Mutations in a nanobody designed against a Uma2 family endonuclease

The target is a Uma2 family endonuclease from Bacteroidota.

Target sequence: MDILQKSLTYQAFREMEFEEGDNFWYEIINGKLVQKETPNLYHQAVLGEIVFRLGKFVKYNHLGKILYAPLDVVLEKENMYHPDIFFIKKERFFIIDDKEKVVLGAPDLAIEILSKSTAGDDKGEKKDNYEKFGVREYWLVDPIRKSFEIYNLINDRFKLTSYLEEAGTLKSTLLKGFEMDIEEVFSDAEF

Starting nanobody, numbered sequentially along the chain: EVQLVESGGGLVQAGGSLRLSCAASGFKSKHYFMTWYRQAPGKEREWVAAINSPGIDIYADSVKGRFTISRDNSKNTVYLQMNSLKPEDTAVYYCNVDDLADSDGDGGYWGQGTQVTVSS

Predicted structure:
């Protein structure tokens, strides 16, 4: 029995010593410390195109805030993630702790842009926890397949509500009236 | 229908303690924050503390270290333990739930409020 397998909490993680900035490369998934790799340039370009479109819509409609990694998002004490993109509605801004540089609770929307190193977690344990801890809408974006997969929390379970591959108009159930042409997103993200 | 009922308010001397309760009924989803706000006469309502179903608790700076929020999921009740009370804590305290799946669209439900008065 390995007594050192005690689940890691976010508080314990905050007490760990890292080289300056190295803590940004870690998540806590079900009490296990998981190191993330640097995303490639196309991943970041796709992220930028999505942030631009969501940010414009959210700002002009005064809905809340679009934020993006790196930033600690604590779903509960043993689960801290850095979602690629997330949205917090203005009525829930109290979960943002600027002094501690942390978001304490589930965002309303979480978006993960898949990479080889992260896809398993984004489709597996992280998705399960986003569901369990109350994320209202979850997007999986695959830059290789050029696909968008959208889940909405319905009766406490994620239900796949939209799947688009290569082309189509994405609509958000959470952000009513938001539309985005996915072909434009992937095309505009090209260098 | 969602109903929130606050209780436990009263008159207390500075330095004293009170424990507020918010009993909730009619919820269809467990994925929510329960939140305390307060409003002093002539002032805008301000956020005080929040707790979600997993037990993440969050506090306004003005009450950190003095107030503790907790919840009893079996009773669907949230508590606010208020210690080291100051006259500036005098307000009507309101319970709010802001993350219901089938709320009517205004960011949740509110209780009727409970008065807390702290005398010097």
């Amino acid at each position: 029995m390995d007594i050192l397998q005690k689940s890691l909490t976010y508080q314990a993680f905050r007490e760990m010593e890292f080289e300056e900035g190295d803590n940004f490369w870690y998540e806590i998934i079900n009490g296990k410390l998981v190191q993330k790799e640097t995303p490639n340039l196309y991943h970041q370009a796709v992220l930028g195109e999505i942030v631009f479109r969501l940010g414009k819509f959210v700002k002009y409609n005064h809905l809340g805030k679009i934020l993006y990694a790196p930033l600690d998002v604590v779903l509960e004490k043993e689960n801290m993630y850095h979602p690629d993109i997330f949205f917090i509605k203005k009525e829930r801004f109290f979960i943002i702790d600027d002094k501690e540089k942390v978001v304490l609770g589930a965002p309303d929307l979480a978006i993960e842009i898949l990479s080889k190193s992260t896809a398993g977690d984004d489709k597996g344990e992280k998705k399960d926890n986003y569901e369990k801890f109350g994320v209202r809408e979850y997007w999986l974006v695959d830059p290789i397949r050029k696909s968008f997969e959208i889940y909405n929390l319905i009766n406490d379970r994620f239900k796949l509500t939209s799947y688009l591959e290569e082309a189509g108009t994405l609509k958000s159930t959470l952000l009513k009236g938001f539309e985005m042409d996915i072909e434009e997103v992937f095309s505009d993200a090209e260098f | 229908e969602v109903q929130l009922v606050e209780s436990g308010g009263g008159l207390v001397q500075a330095g004293g303690s009170l424990r507020l309760s918010c009993a909730a009924s009619g919820f269809k989803s467990k994925h929510y924050f329960m939140t305390w706000y307060r409003q002093a006469p002539g002032k805008e309502r301000e956020w005080v503390a929040a707790i979600n179903s997993p037990g993440i608790d969050i506090y306004a700076d003005s009450v950190k270290g003095r107030f503790t929020i907790s919840r009893d999921n079996s009773k669907n009740t949230v508590y606010l333990q208020m210690n080291s009370l100051k006259p500036e804590d005098t307000a009507v305290y309101y319970c709010n739930v802001d993350d219901l799946a089938d709320s009517d669209g205004d960011g949740g439900y509110w209780g009727q409020g409970t008065q807390v008065t702290v005398s010097s």

All structures and outcomes here are computed predictions, and none has been confirmed by experiment.

The binder is altered by K30R and F33Y, and its predicted grip on the target stays about the same. In CDR1, Arg30 only grazes target Asp156, as lysine did. Tyr33 keeps the phenylalanine's contacts with target Arg92, Phe94 and Ile95 and adds a hydrogen bond to the backbone of target Leu104, with no evident net gain. The starting design remains the parent.

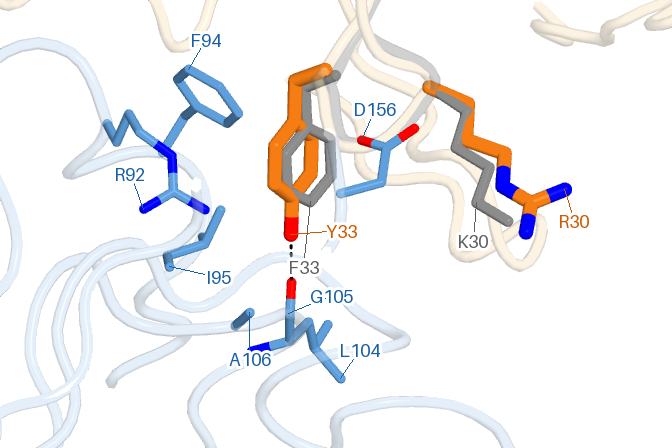
F33Y and K30R near target Arg92, Phe94, Ile95, Leu104 and Asp156, with old side chains gray, new ones orange and target residues blue. The close-ups each come from a single predicted structure, whose polar contacts are dashed; the text goes by what most predictions agree on, which may be fewer bonds.

N52R with I58N seems to diminish predicted affinity sharply. In the parent's CDR2, Asn52 brushes target Leu75 and Gly105, while Ile58 rests against target Ile95 and Leu104. The mutant cannot be placed reliably on the target. A polar amide may suit that hydrophobic patch poorly, or the long arginine may not fit. Neither is kept.

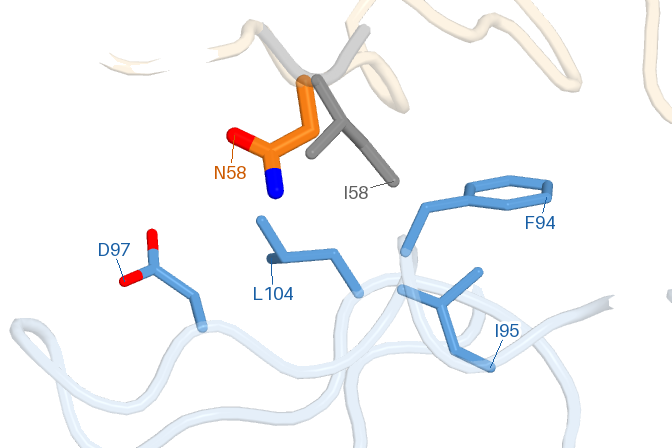
I58N, laid onto the parent's pose, beside target Phe94, Ile95 and Leu104.

The binder with H31D and T35S, both in CDR1, is a far weaker predicted hit than the parent. His31 had hydrogen-bonded to the backbone of target Lys132 and lain against Gly134, Leu153 and Asp156, whereas Thr35 only skimmed target Phe94. No dependable binding mode emerges. Aspartate could be repelled by target Asp156, although its effect is not separated from that of T35S.

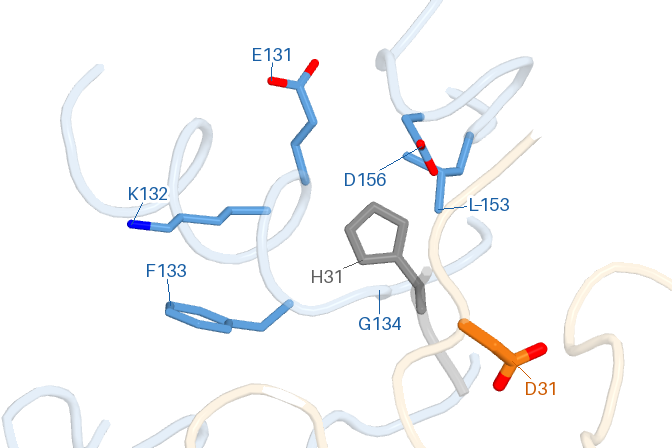
H31D among target Lys132, Gly134, Leu153 and Asp156.

The binder is altered by F33Y and I58F, and its predicted grip tightens. Tyr33 retains the contacts with target Arg92, Phe94 and Ile95, and this time hydrogen-bonds to the backbone of target Ala106. Phe58 covers target Ile95 and Leu104, as isoleucine did, and also reaches Phe94. CDR1 rearranges: hydrogen bonds from Ser29 and His31 disappear, Lys30 bonds to the backbone of target Lys132, and Tyr32 settles against target Phe133 and Gly134. Since F33Y brought no gain alongside K30R, the larger hydrophobic surface of Phe58 is a plausible contributor, though it is not tested alone. This mutant becomes the parent.

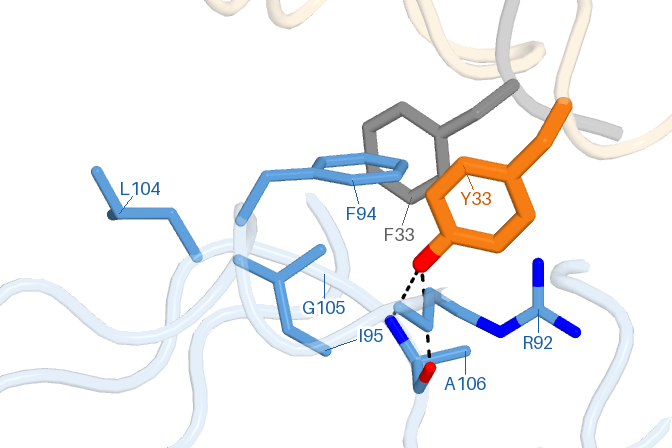
F33Y beside target Arg92, Phe94, Ile95 and Ala106.

Y32L with P54A appears to reduce predicted affinity greatly. The parent's Tyr32 lies across target Phe133, Gly134 and Leu153 and hydrogen-bonds to Asp156, and Pro54 in CDR2 meets target Glu76 and Phe133. The mutant's position on the target is uncertain. Both mutations shrink side chains next to Phe133, and leucine cannot make the hydrogen bond, which may explain the loss.

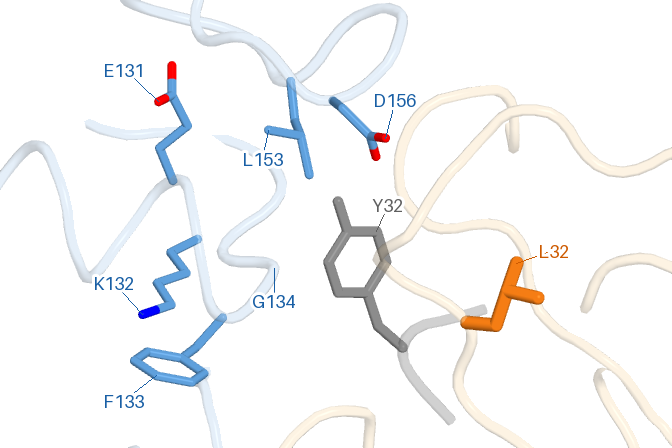
Y32L near target Phe133, Gly134, Leu153 and Asp156.

With Y33R and F58H, the binder is predicted to be a much weaker hit than the parent. Both replaced rings had rested on target Phe94 and Ile95, and no trustworthy complex is obtained without them. The patch probably accommodates more polar groups poorly, and Arg33 would also bring a positive charge near target Arg92.

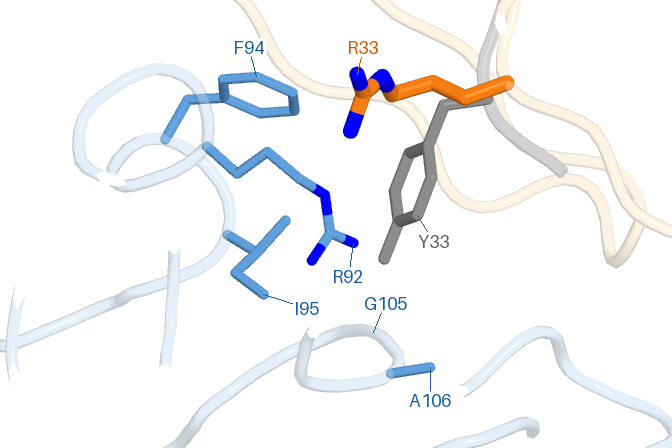
Y33R next to target Arg92, Phe94, Ile95 and Ala106.

Introducing S29T and Y32L loosens the predicted grip severely. Ser29 in CDR1 had only marginal contact with target Asn155 and Asp156, while Tyr32 supplied both ring packing and a hydrogen bond. The mutant finds no convincing orientation. Because threonine is a modest change at a peripheral site, losing the tyrosine is the likelier cause.

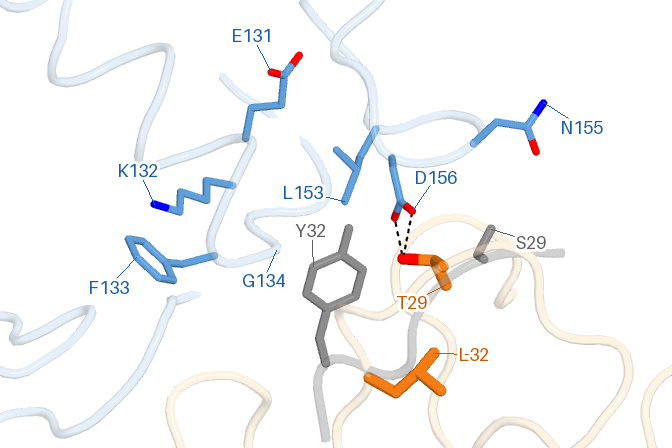
Y32L and S29T near target Phe133, Leu153, Asn155 and Asp156.

F58K with G105S seems to lower predicted affinity by a wide margin. Phe58 had covered target Phe94, Ile95 and Leu104, and Gly105 in CDR3 had lightly touched target Lys89 and Arg136. The modelled complex is unreliable. Burying a charged lysine on hydrophobic residues would be costly, though replacing glycine could also restrict the loop.

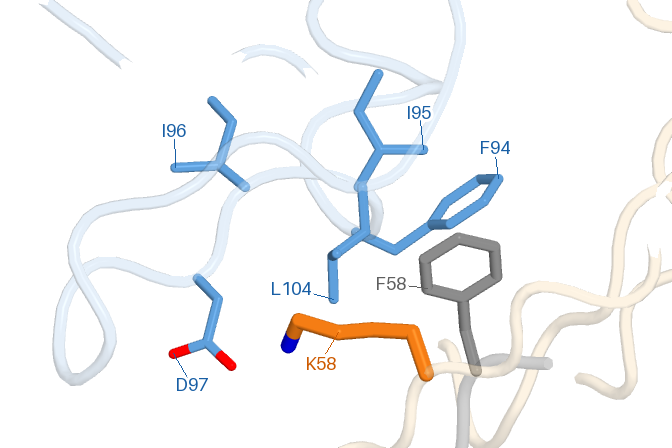
F58K beside target Phe94, Ile95 and Leu104.

The binder with I56F and L100S is a stronger predicted hit than the parent. In CDR2, Ile56 reached only target Leu104, whereas Phe56 also spans Val74 and Glu76. In CDR3, Ser100 gives up the leucine's packing against target Arg136 and Leu153 and merely grazes Arg136. Binder Asp98 loses its salt bridge to Arg136, and Lys30 gains contact with target Asp156. The broader reach of the ring may outweigh the losses. Both mutations are carried forward.

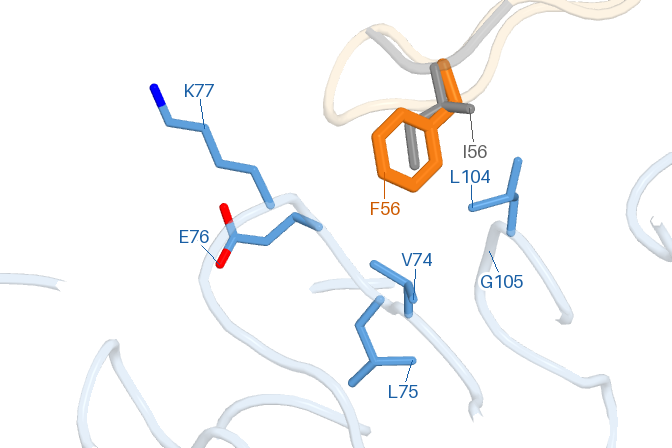
I56F beside target Val74, Glu76 and Leu104.

The binder is altered by F58N and D102S, and its predicted grip becomes far looser. Asn58 hydrogen-bonds to the backbone of target Phe94 but gives up the ring's packing against Phe94, Ile95 and Leu104. Ser102 in CDR3 loses the aspartate's faint contact with target Lys89 and Lys176. The binder shifts, and Tyr32 leaves target Gly134 and Leu153. A new hydrogen bond from Tyr33 to target Arg92 and the restored Asp98 salt bridge apparently cannot replace the lost packing.

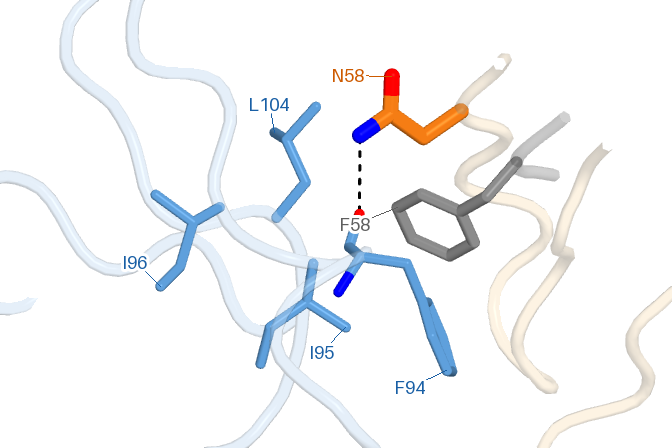
F58N next to target Phe94, Ile95 and Leu104.

Y32T with S103M appears to diminish predicted affinity. Thr32 retains only target Gly134, losing Phe133, Leu153 and the hydrogen bond to Asp156. In CDR3, Ser103 had contacted only target Leu174, whereas Met103 extends among Leu63, Phe87, Lys89, Leu174 and Leu175 and forms a main-chain hydrogen bond with Leu174. Methionine looks suited to this largely hydrophobic site, but any benefit may be masked by the loss of Tyr32. Neither mutation is kept.

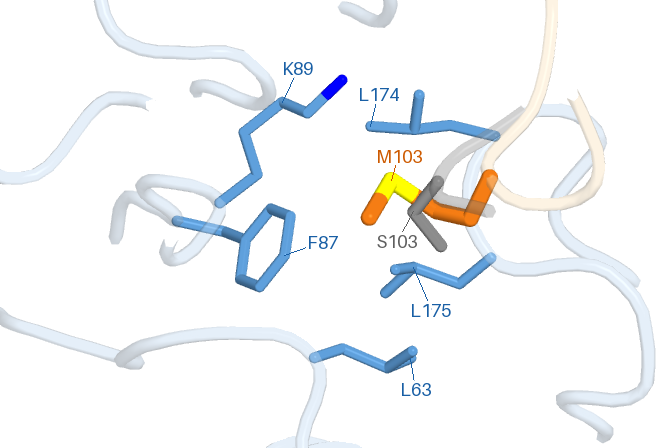
S103M among target Leu63, Phe87, Lys89, Leu174 and Leu175.

With S103A and D104E in CDR3, the binder is a stronger predicted hit than the parent. Ala103 contacts target Phe87 as well as Leu174, and a bond between the two main chains replaces the serine's hydrogen bond to Leu174. Binder Asp102 also settles against Leu174, while Lys30 loses its packing with target Asp156. Glu104 trades the aspartate's slight contacts with target Lys89, Glu91 and Lys176 for an equally slight one with Leu63. A nonpolar residue at 103 may seat the loop better, but the two effects are not separated. This mutant becomes the parent.

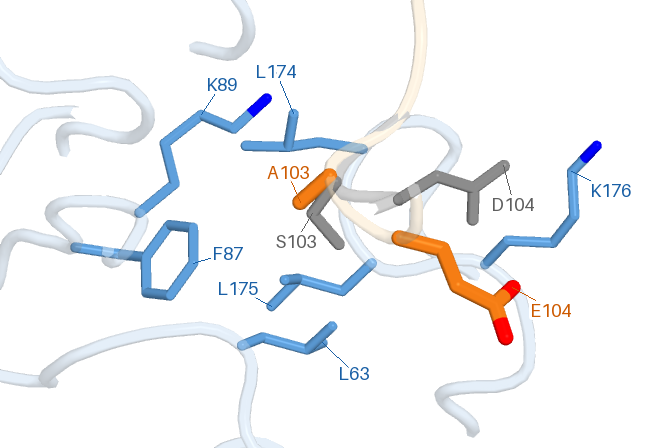
S103A and D104E near target Leu63, Phe87, Lys89, Leu174 and Lys176.

Introducing Y32L and A101K loosens the predicted grip. Leu32 holds none of the tyrosine's contacts. Binder Ser29 and His31 return to target Asp156 and Lys132, respectively, while Lys30 loses its bond to Lys132. In CDR3, Lys101 skims target Thr173 and Leu174, as alanine did, and now Arg136 too, and binder Asp99 loses its backbone hydrogen bond to Arg136. The rearranged CDR1 seems an incomplete substitute for Tyr32.

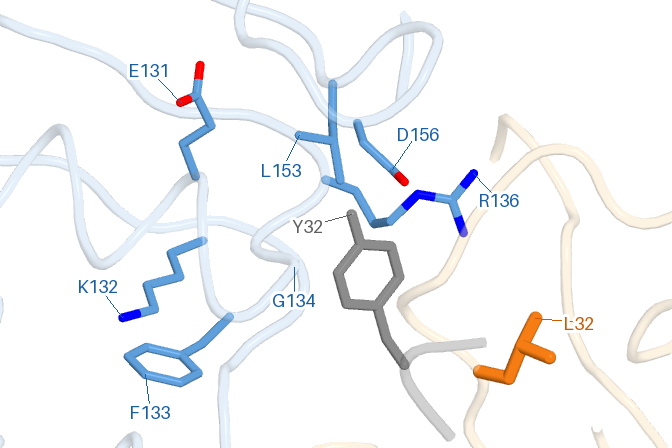
Y32L near target Lys132, Phe133, Arg136, Leu153 and Asp156.

Y32F with F58L seems to cut predicted affinity steeply. Phe32 differs from tyrosine only by the hydroxyl yet makes no lasting contact, suggesting that the bond to target Asp156 helps hold the ring in place. Leu58 still meets target Phe94, Ile95 and Leu104, but Tyr33 loses its bond to target Ala106, and Lys30 its bonds to target Lys132 and Asp156. The contacts do not fully explain the size of the drop.

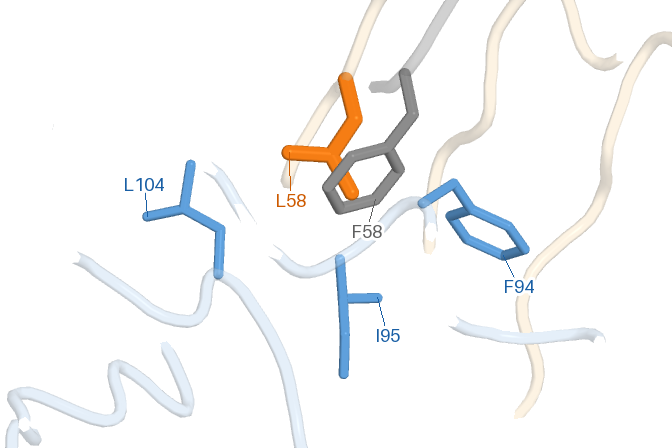
F58L beside target Phe94, Ile95 and Leu104.

The binder with Y32L and F58H is a weaker predicted hit than the parent. Leu32 leaves the tyrosine's site and only brushes target Arg136. His58 preserves the contacts with target Phe94, Ile95 and Leu104 and adds hydrogen bonds to the backbones of Phe94 and Leu104, while Lys30 and Tyr33 again lose theirs. The decline is smaller than with Y32F and F58L, so ring shape may matter at 58 alongside hydrophobicity.

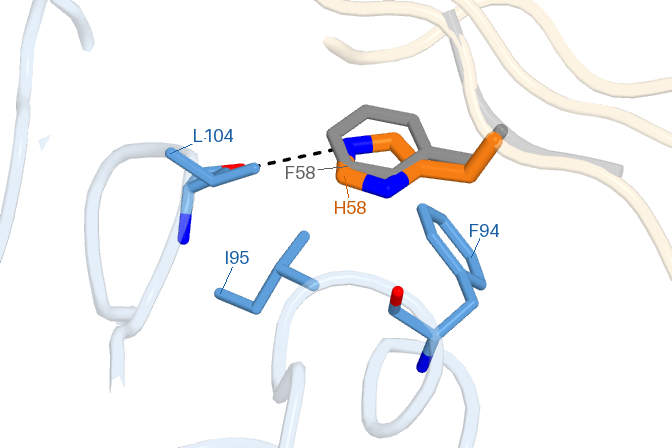
F58H beside target Phe94, Ile95 and Leu104.

The binder is altered by Y32L and P54A, now on the current parent, and its predicted grip loosens. Leu32 again only grazes target Arg136. Ala54 keeps the proline's contact with target Glu76 but not Phe133, so neither position covers that ring. Ser29 and His31 regain hydrogen bonds, while Lys30 and Asp99 lose bonds to target Lys132 and Arg136, respectively. Unlike before, this pair yields an interpretable complex, perhaps because the mutations adopted since then provide support.

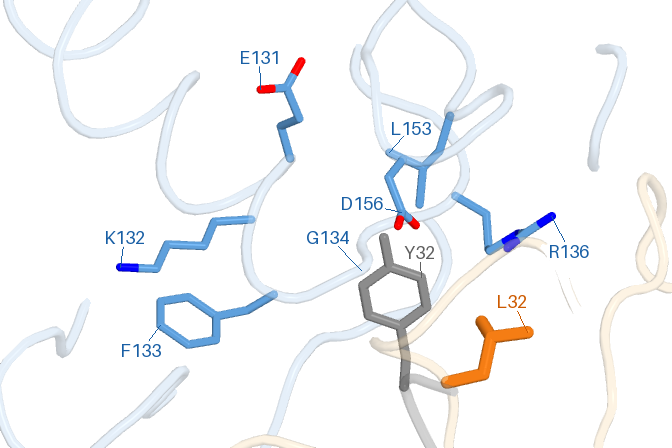
Y32L close to target Phe133, Gly134, Arg136, Leu153 and Asp156.

The best design overall carries F33Y, I56F, I58F, L100S, S103A and D104E. It is predicted to bind far better than the starting design, and its interface is modelled with confidence.

Final sequence: EVQLVESGGGLVQAGGSLRLSCAASGFKSKHYYMTWYRQAPGKEREWVAAINSPGFDFYADSVKGRFTISRDNSKNTVYLQMNSLKPEDTAVYYCNVDDSADAEGDGGYWGQGTQVTVSS

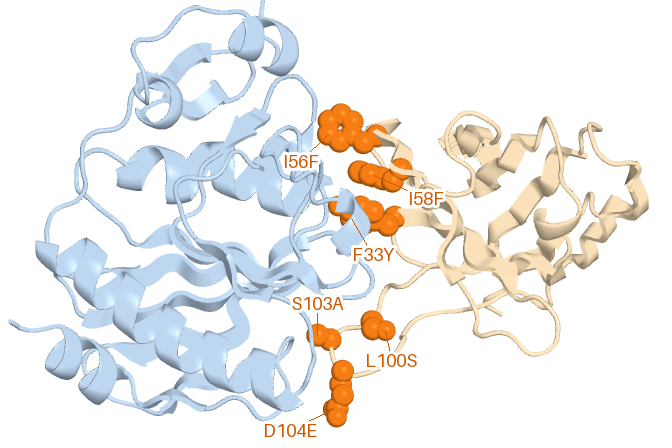
The whole final complex, with the target pale blue, the binder pale orange and side chains that differ from the start as orange spheres.

The predictions favor aromatic coverage of the target surface formed by Val74, Phe94, Ile95 and Leu104. Binder Tyr33, Phe56 and Phe58 provide it, with Trp47 and Ala50 also against Phe94. At the neighboring site they favor tyrosine at binder position 32, with its ring on target Phe133, Gly134 and Leu153 and its hydroxyl available to Asp156, flanked by Lys30 and Pro54. In CDR3 they favor a nonpolar residue such as alanine at 103, against target Phe87 and Leu174, with binder Asp98 pairing with target Lys89 and the Asp99 backbone bonding to target Arg136.

The predictions argue against replacing Tyr32, even with phenylalanine, and against asparagine or lysine at 58, where histidine and leucine also appear only in weaker mutants. Placing a charge beside a like charge on the target, as with Asp31 or Arg33, also looks unfavorable. Because all mutations were made in pairs, these preferences for individual positions remain inferences.